# Fitting a nanobody to an XRE family regulator

How does a binder hold a surface made largely of loops? The site on this XRE family transcriptional regulator from Paenibacillus mucilaginosus combines a valine-rich N-terminal tail, exposed backbone, and helices flanked by lysine and arginine. A partner has to cover greasy side chains without stranding polar groups away from water.

Target: MVGVKKAVIKKEVLLSEMKRKKVLSMKELASNTGISQSTLSLIMNGKRSPGSKVIGSMIAYFECSFERLFFYDTPLTKVNNK

Starting nanobody: QVQLQESGGGLVQAGGSLRLSCAASGTIFSLSDMGWYRQAPGKEREFVAAISSGGSTNYADSVKGRFTISRDNAKNTVYLQMNSLKPEDTAVYYCAVEREVDGGLYSEYYWGQGTQVTVSS

Numbering runs sequentially along each chain, without an antibody numbering scheme. All structures and binding effects here are computed, and none is measured.

The nanobody's CDR2 and framework meet the target's tail, while CDR3 follows the target's Arg48 to Lys53. Each variant is built on and compared with the template, the best design so far.

## Aspartate 33 to methionine, serine 56 to phenylalanine, tyrosine 106 to glycine

Predicted binding deteriorates sharply after these mutations, and no reliable complex emerges. The binder's Asp33 and Ser56 only graze the tail, but its Tyr106 hydrogen-bonds to target Thr39 and rests against Ile43 and Arg48. Losing that ring is the obvious suspect, though this variant cannot isolate it.

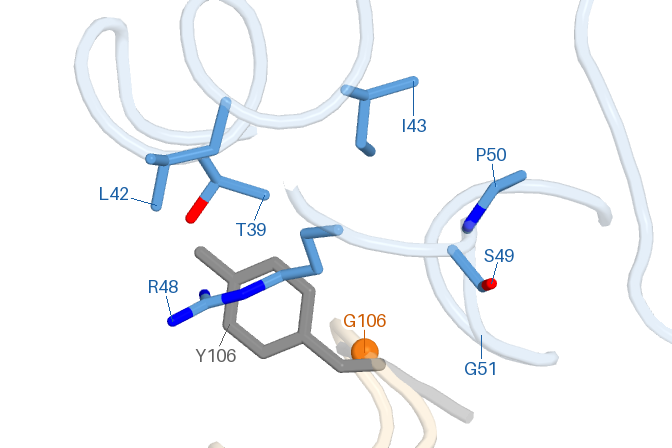
Tyrosine 106 to glycine near target Thr39, Ile43 and Arg48, with the old side chain gray, the new orange and the target blue. These views use one predicted model apiece and draw its polar contacts as dashes; the description keeps to bonds found in a majority of the models.

## Serine 52 to leucine

The computed outcome for leucine, relative to the template, is a loss. This CDR2 serine sits against target Val2, whereas leucine finds no lasting contact. The binder's Ala50 and Asn58 also lose interactions with Val2, suggesting that the extra bulk displaces the tail.

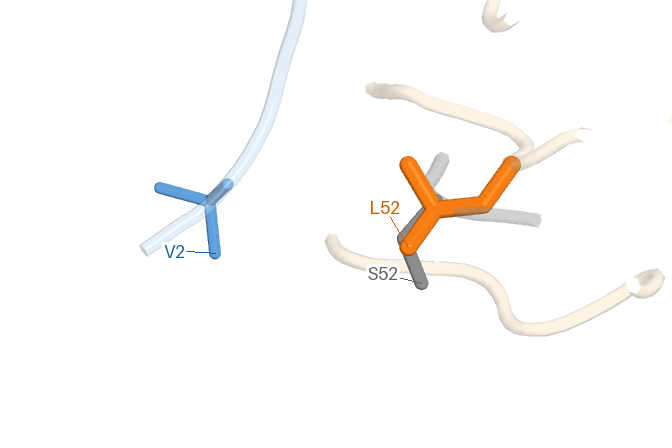
Serine 52 to leucine beside target Val2.

## Glutamate 100 to threonine, glycine 104 to glutamate, tyrosine 106 to asparagine

With these CDR3 mutations, the target is expected to find the nanobody a far looser partner, and its placement becomes uncertain. In the template, Glu100 hydrogen-bonds to target Ser52, and the backbone of Gly104 bonds to that of target Ser52 and Lys53. Both positions change along with Tyr106, so blame cannot be assigned.

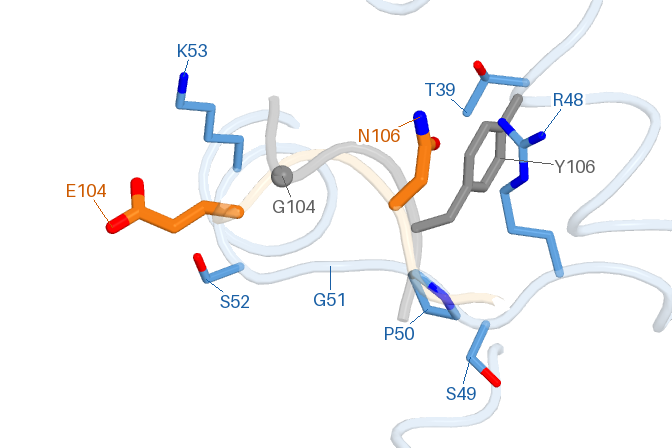
Tyrosine 106 to asparagine and glycine 104 to glutamate, near target Thr39, Arg48, Ser52 and Lys53.

## Tyrosine 106 to glutamine

With glutamine here, the binder likely ranks far below the template, again without a dependable pose. This time the tyrosine is the only change. Glutamine can hydrogen-bond too, so the missing ingredient is probably the broad aromatic face against target Ile43 and Arg48.

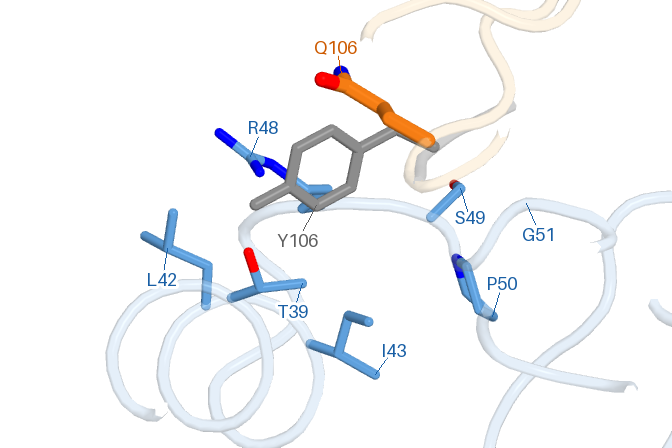
Tyrosine 106 to glutamine among target Thr39, Ile43 and Arg48.

## Aspartate 33 to isoleucine

Swap in isoleucine and the nanobody ends up a stronger predicted binder. This CDR1 position goes from skimming target Gly3 and Val4 to nestling against them, although the binder's Tyr109 releases Val4 and Pro75. The gain could reflect new packing or the removal of a charge beside a nonpolar segment. This variant becomes the template.

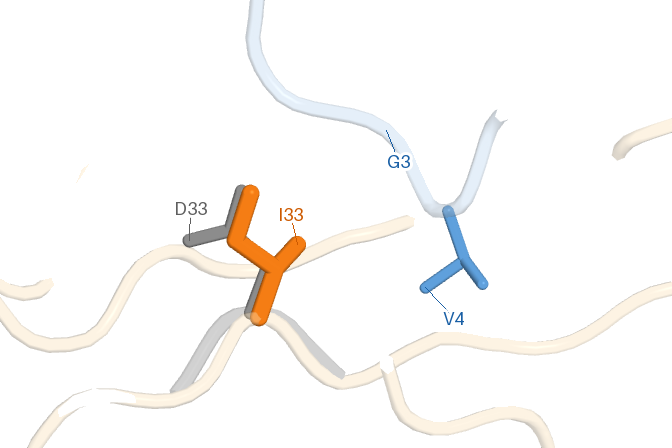
Aspartate 33 to isoleucine beside target Gly3 and Val4.

## Alanine 50 to lysine, glutamate 100 to leucine, glutamate 108 to tyrosine

Adding these mutations should make binding much weaker, and no trustworthy arrangement is found. A long, charged residue replaces the binder's Ala50 against target Val2 and Gly3. The side chains that hydrogen-bond to target Ser52 and form a salt bridge with Arg48 also go. Any of these could be costly.

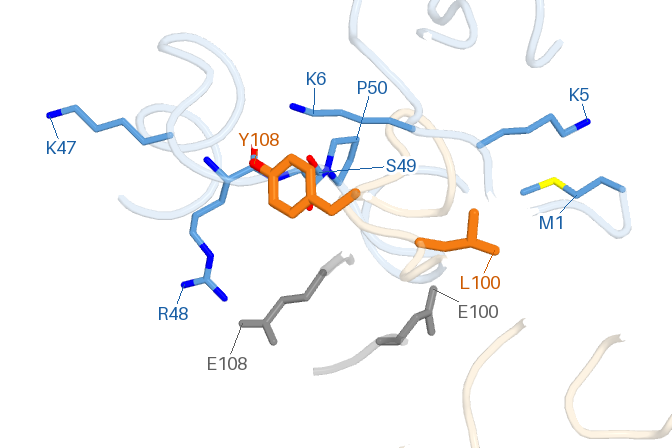
Glutamate 108 to tyrosine and glutamate 100 to leucine, overlaid on the template's pose near target Lys6, Arg48 and Ser49.

## Serine 52 to glycine

Modelled binding remains comparable with glycine, and the template keeps its serine. Contact with target Val2 fades at this position, but the binder's Ile33 picks it up. Together with the leucine result, this suggests that staying small matters more than having a hydroxyl.

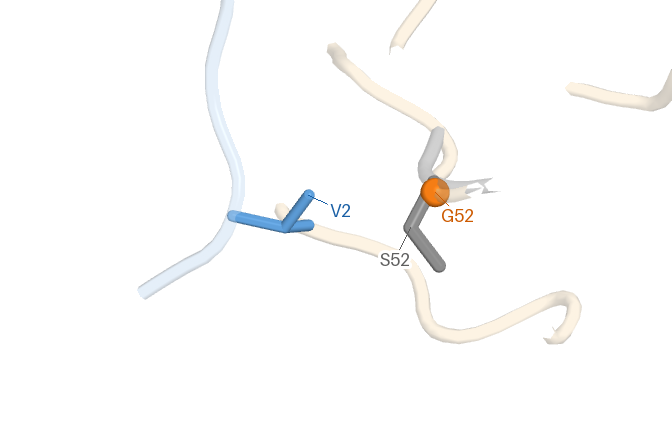
Serine 52 to glycine beside target Val2.

## Methionine 34 to lysine, alanine 50 to glycine, alanine 96 to proline

The predicted outcome for this trio is a large loss. The binder's Lys34 gains contact with target Val4 and Pro96 retains it, but Gly50 lets go of Val2 and Gly3. Its Ile33 and Ser52 also disengage. The tail's seat appears disrupted, perhaps also because lysine replaces a methionine that normally faces the nanobody's core.

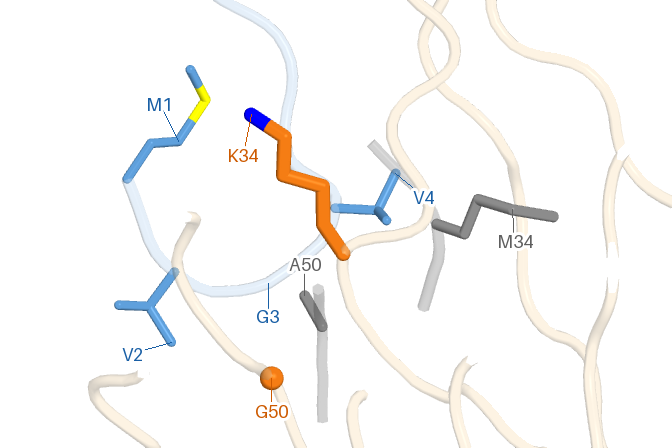
Methionine 34 to lysine and alanine 50 to glycine along target Met1 to Val4.

## Alanine 50 to asparagine

Given asparagine here, the target is predicted to find a much looser partner. Alanine fits snugly against target Val2 and Gly3, while asparagine only brushes them, and the binder's Asn58 loses its hydrogen bond to the Val2 backbone. A larger, polar group seems ill-suited to this close fit.

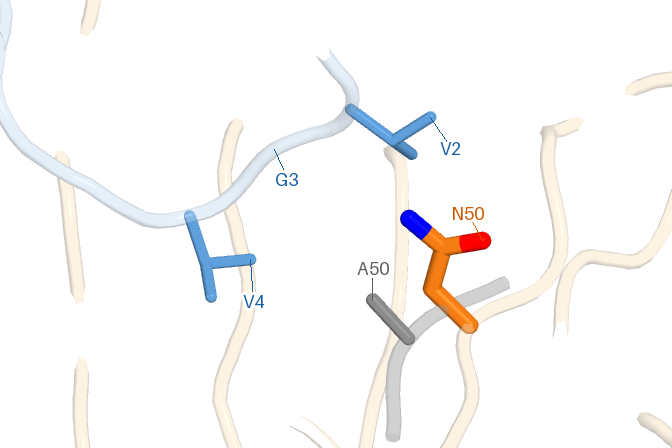
Alanine 50 to asparagine beside target Val2, Gly3 and Val4.

## Glutamate 100 to tyrosine

With tyrosine at 100, the binder likely falls far below the template, and its pose is unresolved. Glutamate hydrogen-bonds to both the backbone and side chain of target Ser52, near the start of a helix. Carboxylates suit the exposed backbone amides at such sites, and a bulky ring probably cannot substitute.

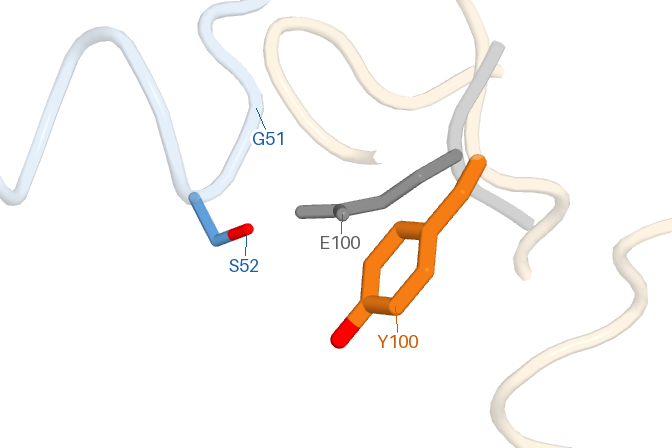
Glutamate 100 to tyrosine, overlaid on the template's pose beside target Gly51 and Ser52.

## Tyrosine 109 to aspartate

Swap in aspartate and the result is a weaker binder in the prediction. This CDR3 tyrosine lies along target Lys5 and Lys6 and hydrogen-bonds to the Lys5 backbone. Aspartate keeps only the Lys6 contact and forms no salt bridge. Reach and surface area appear to outweigh complementary charge.

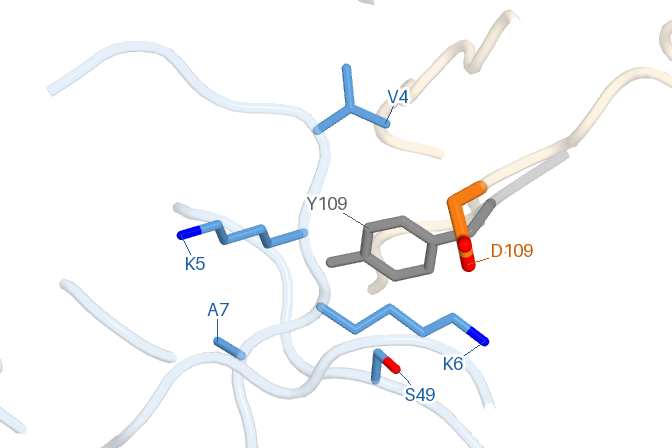
Tyrosine 109 to aspartate near target Lys5 and Lys6.

## Isoleucine 33 to serine, serine 56 to aspartate, glycine 103 to arginine

Adding these mutations should make binding tighter, and they are carried into the template. The contacts offer little explanation: the new residues only graze the target, Ser33 at Gly3 and Val4, Asp56 at Val2, and Arg103 at Lys53. Elsewhere, some contacts lapse while the binder's Tyr37, Phe47 and Tyr109 settle against target Thr74, Lys5 and Val4, respectively. No single mutation can take credit, but isoleucine's packing is evidently dispensable in this combination.

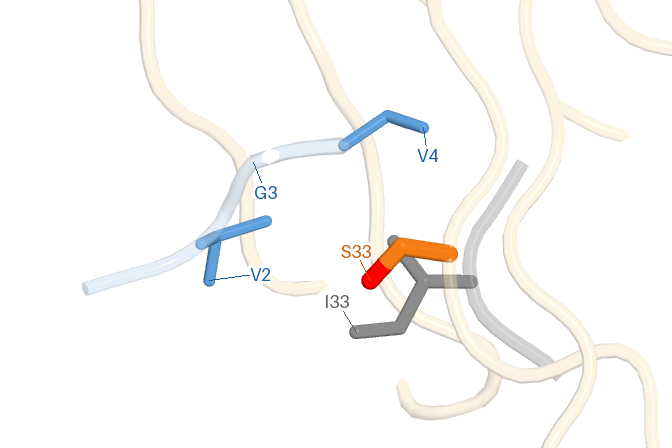
Isoleucine 33 to serine beside target Val2, Gly3 and Val4.

## Alanine 96 to leucine

Computed binding deteriorates with leucine at the base of CDR3. It keeps alanine's contact with target Val4 and reaches Pro75, but the binder's Tyr109 loses its hydrogen bond to Lys5. The larger side chain may nudge the tail out of position.

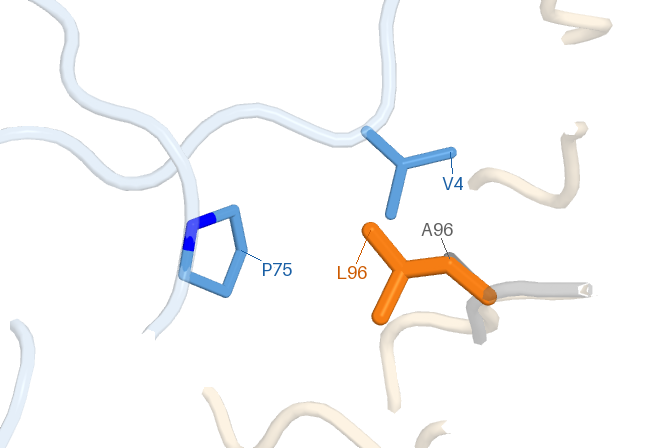
Alanine 96 to leucine near target Val4 and Pro75.

## Tyrosine 110 to asparagine

Against the template, the modelled outcome for asparagine is a loss. Neither residue touches the target consistently, so any effect is probably indirect. The binder's Phe47 and Tyr109 both lose interactions with target Lys5, hinting that Tyr110 helps shape CDR3.

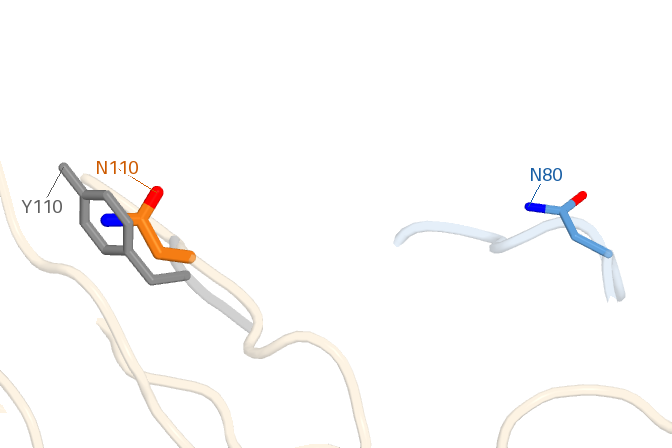
Tyrosine 110 to asparagine, with target Asn80.

## Leucine 105 to glutamate

If glutamate goes in here, the target is expected to find a looser partner. Like leucine, it pairs with the backbone of target Gly51 and touches Lys53. It adds a salt bridge to Lys53 and hydrogen bonds to Ser36 and Thr39. However, the binder's Tyr106 loses Thr39 and Ile43, so the new bonds seem to come at the expense of a more valuable neighbor.

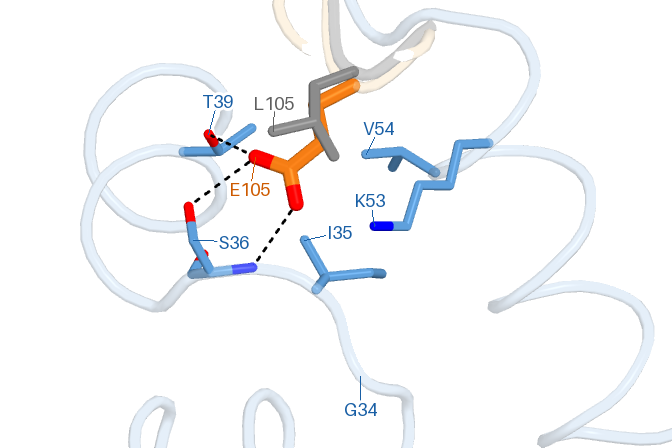
Leucine 105 to glutamate among target Ser36, Thr39 and Lys53.

## Serine 33 to proline, aspartate 56 to glycine, tyrosine 109 to serine

With these mutations, the binder likely ranks far below the template. Its Pro33 skims target Val2, Gly56 makes no regular contact, and Asn58 loses its backbone hydrogen bond. Ser109 merely brushes target Val4, giving up the tyrosine's hold on Val4 to Lys6 and Pro75. That echoes the aspartate result at 109, though the other mutations may contribute.

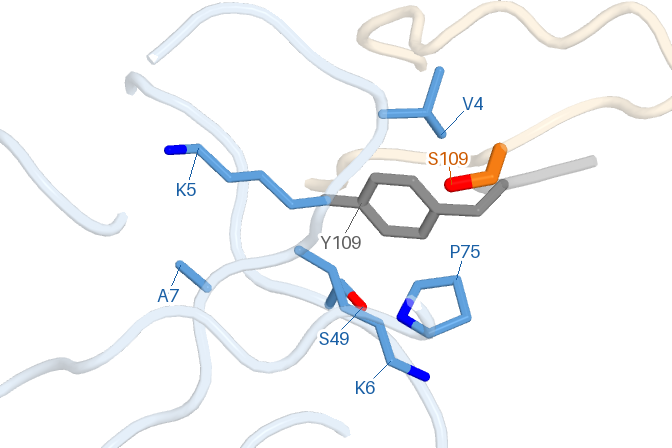
Tyrosine 109 to serine near target Val4, Lys5, Lys6 and Pro75.

## The resulting nanobody

The best design overall carries aspartate 33 to serine, serine 56 to aspartate and glycine 103 to arginine. Its predicted binding is far better than the starting nanobody's, with moderate confidence in the interface.

Final nanobody: QVQLQESGGGLVQAGGSLRLSCAASGTIFSLSSMGWYRQAPGKEREFVAAISSGGDTNYADSVKGRFTISRDNAKNTVYLQMNSLKPEDTAVYYCAVEREVDRGLYSEYYWGQGTQVTVSS

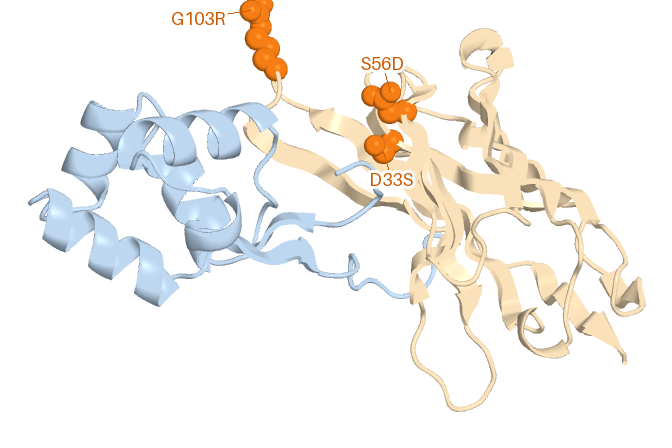
The final complex, with the target pale blue, the binder pale orange and side chains that differ from the start as orange spheres.

## What this target wants

Along CDR3, the predictions favor a carboxylate at binder position 100 for target Ser52, and tyrosines at 106, against Thr39, Ile43 and Arg48, and at 109, along the tail. They also favor keeping Leu105 and Tyr110, apparently for the sake of neighboring contacts. Backbone pairing from binder residues 104, 105 and 107 and the Glu108 salt bridge to target Arg48 persist in the final design, though their separate contributions are untested.

Around the tail, the predictions favor small binder residues: alanine at 50 and 96, and serine or glycine at 52. The binder's Tyr37 and Asn58 hydrogen-bond to the tail's backbone, while Trp111 covers target Thr74, Pro75 and Thr77. Both improved designs have an uncharged residue at binder position 33.

The changes to avoid are crowding the tail, trading the CDR3 tyrosines for smaller polar residues, and adding contacts that dislodge an existing anchor.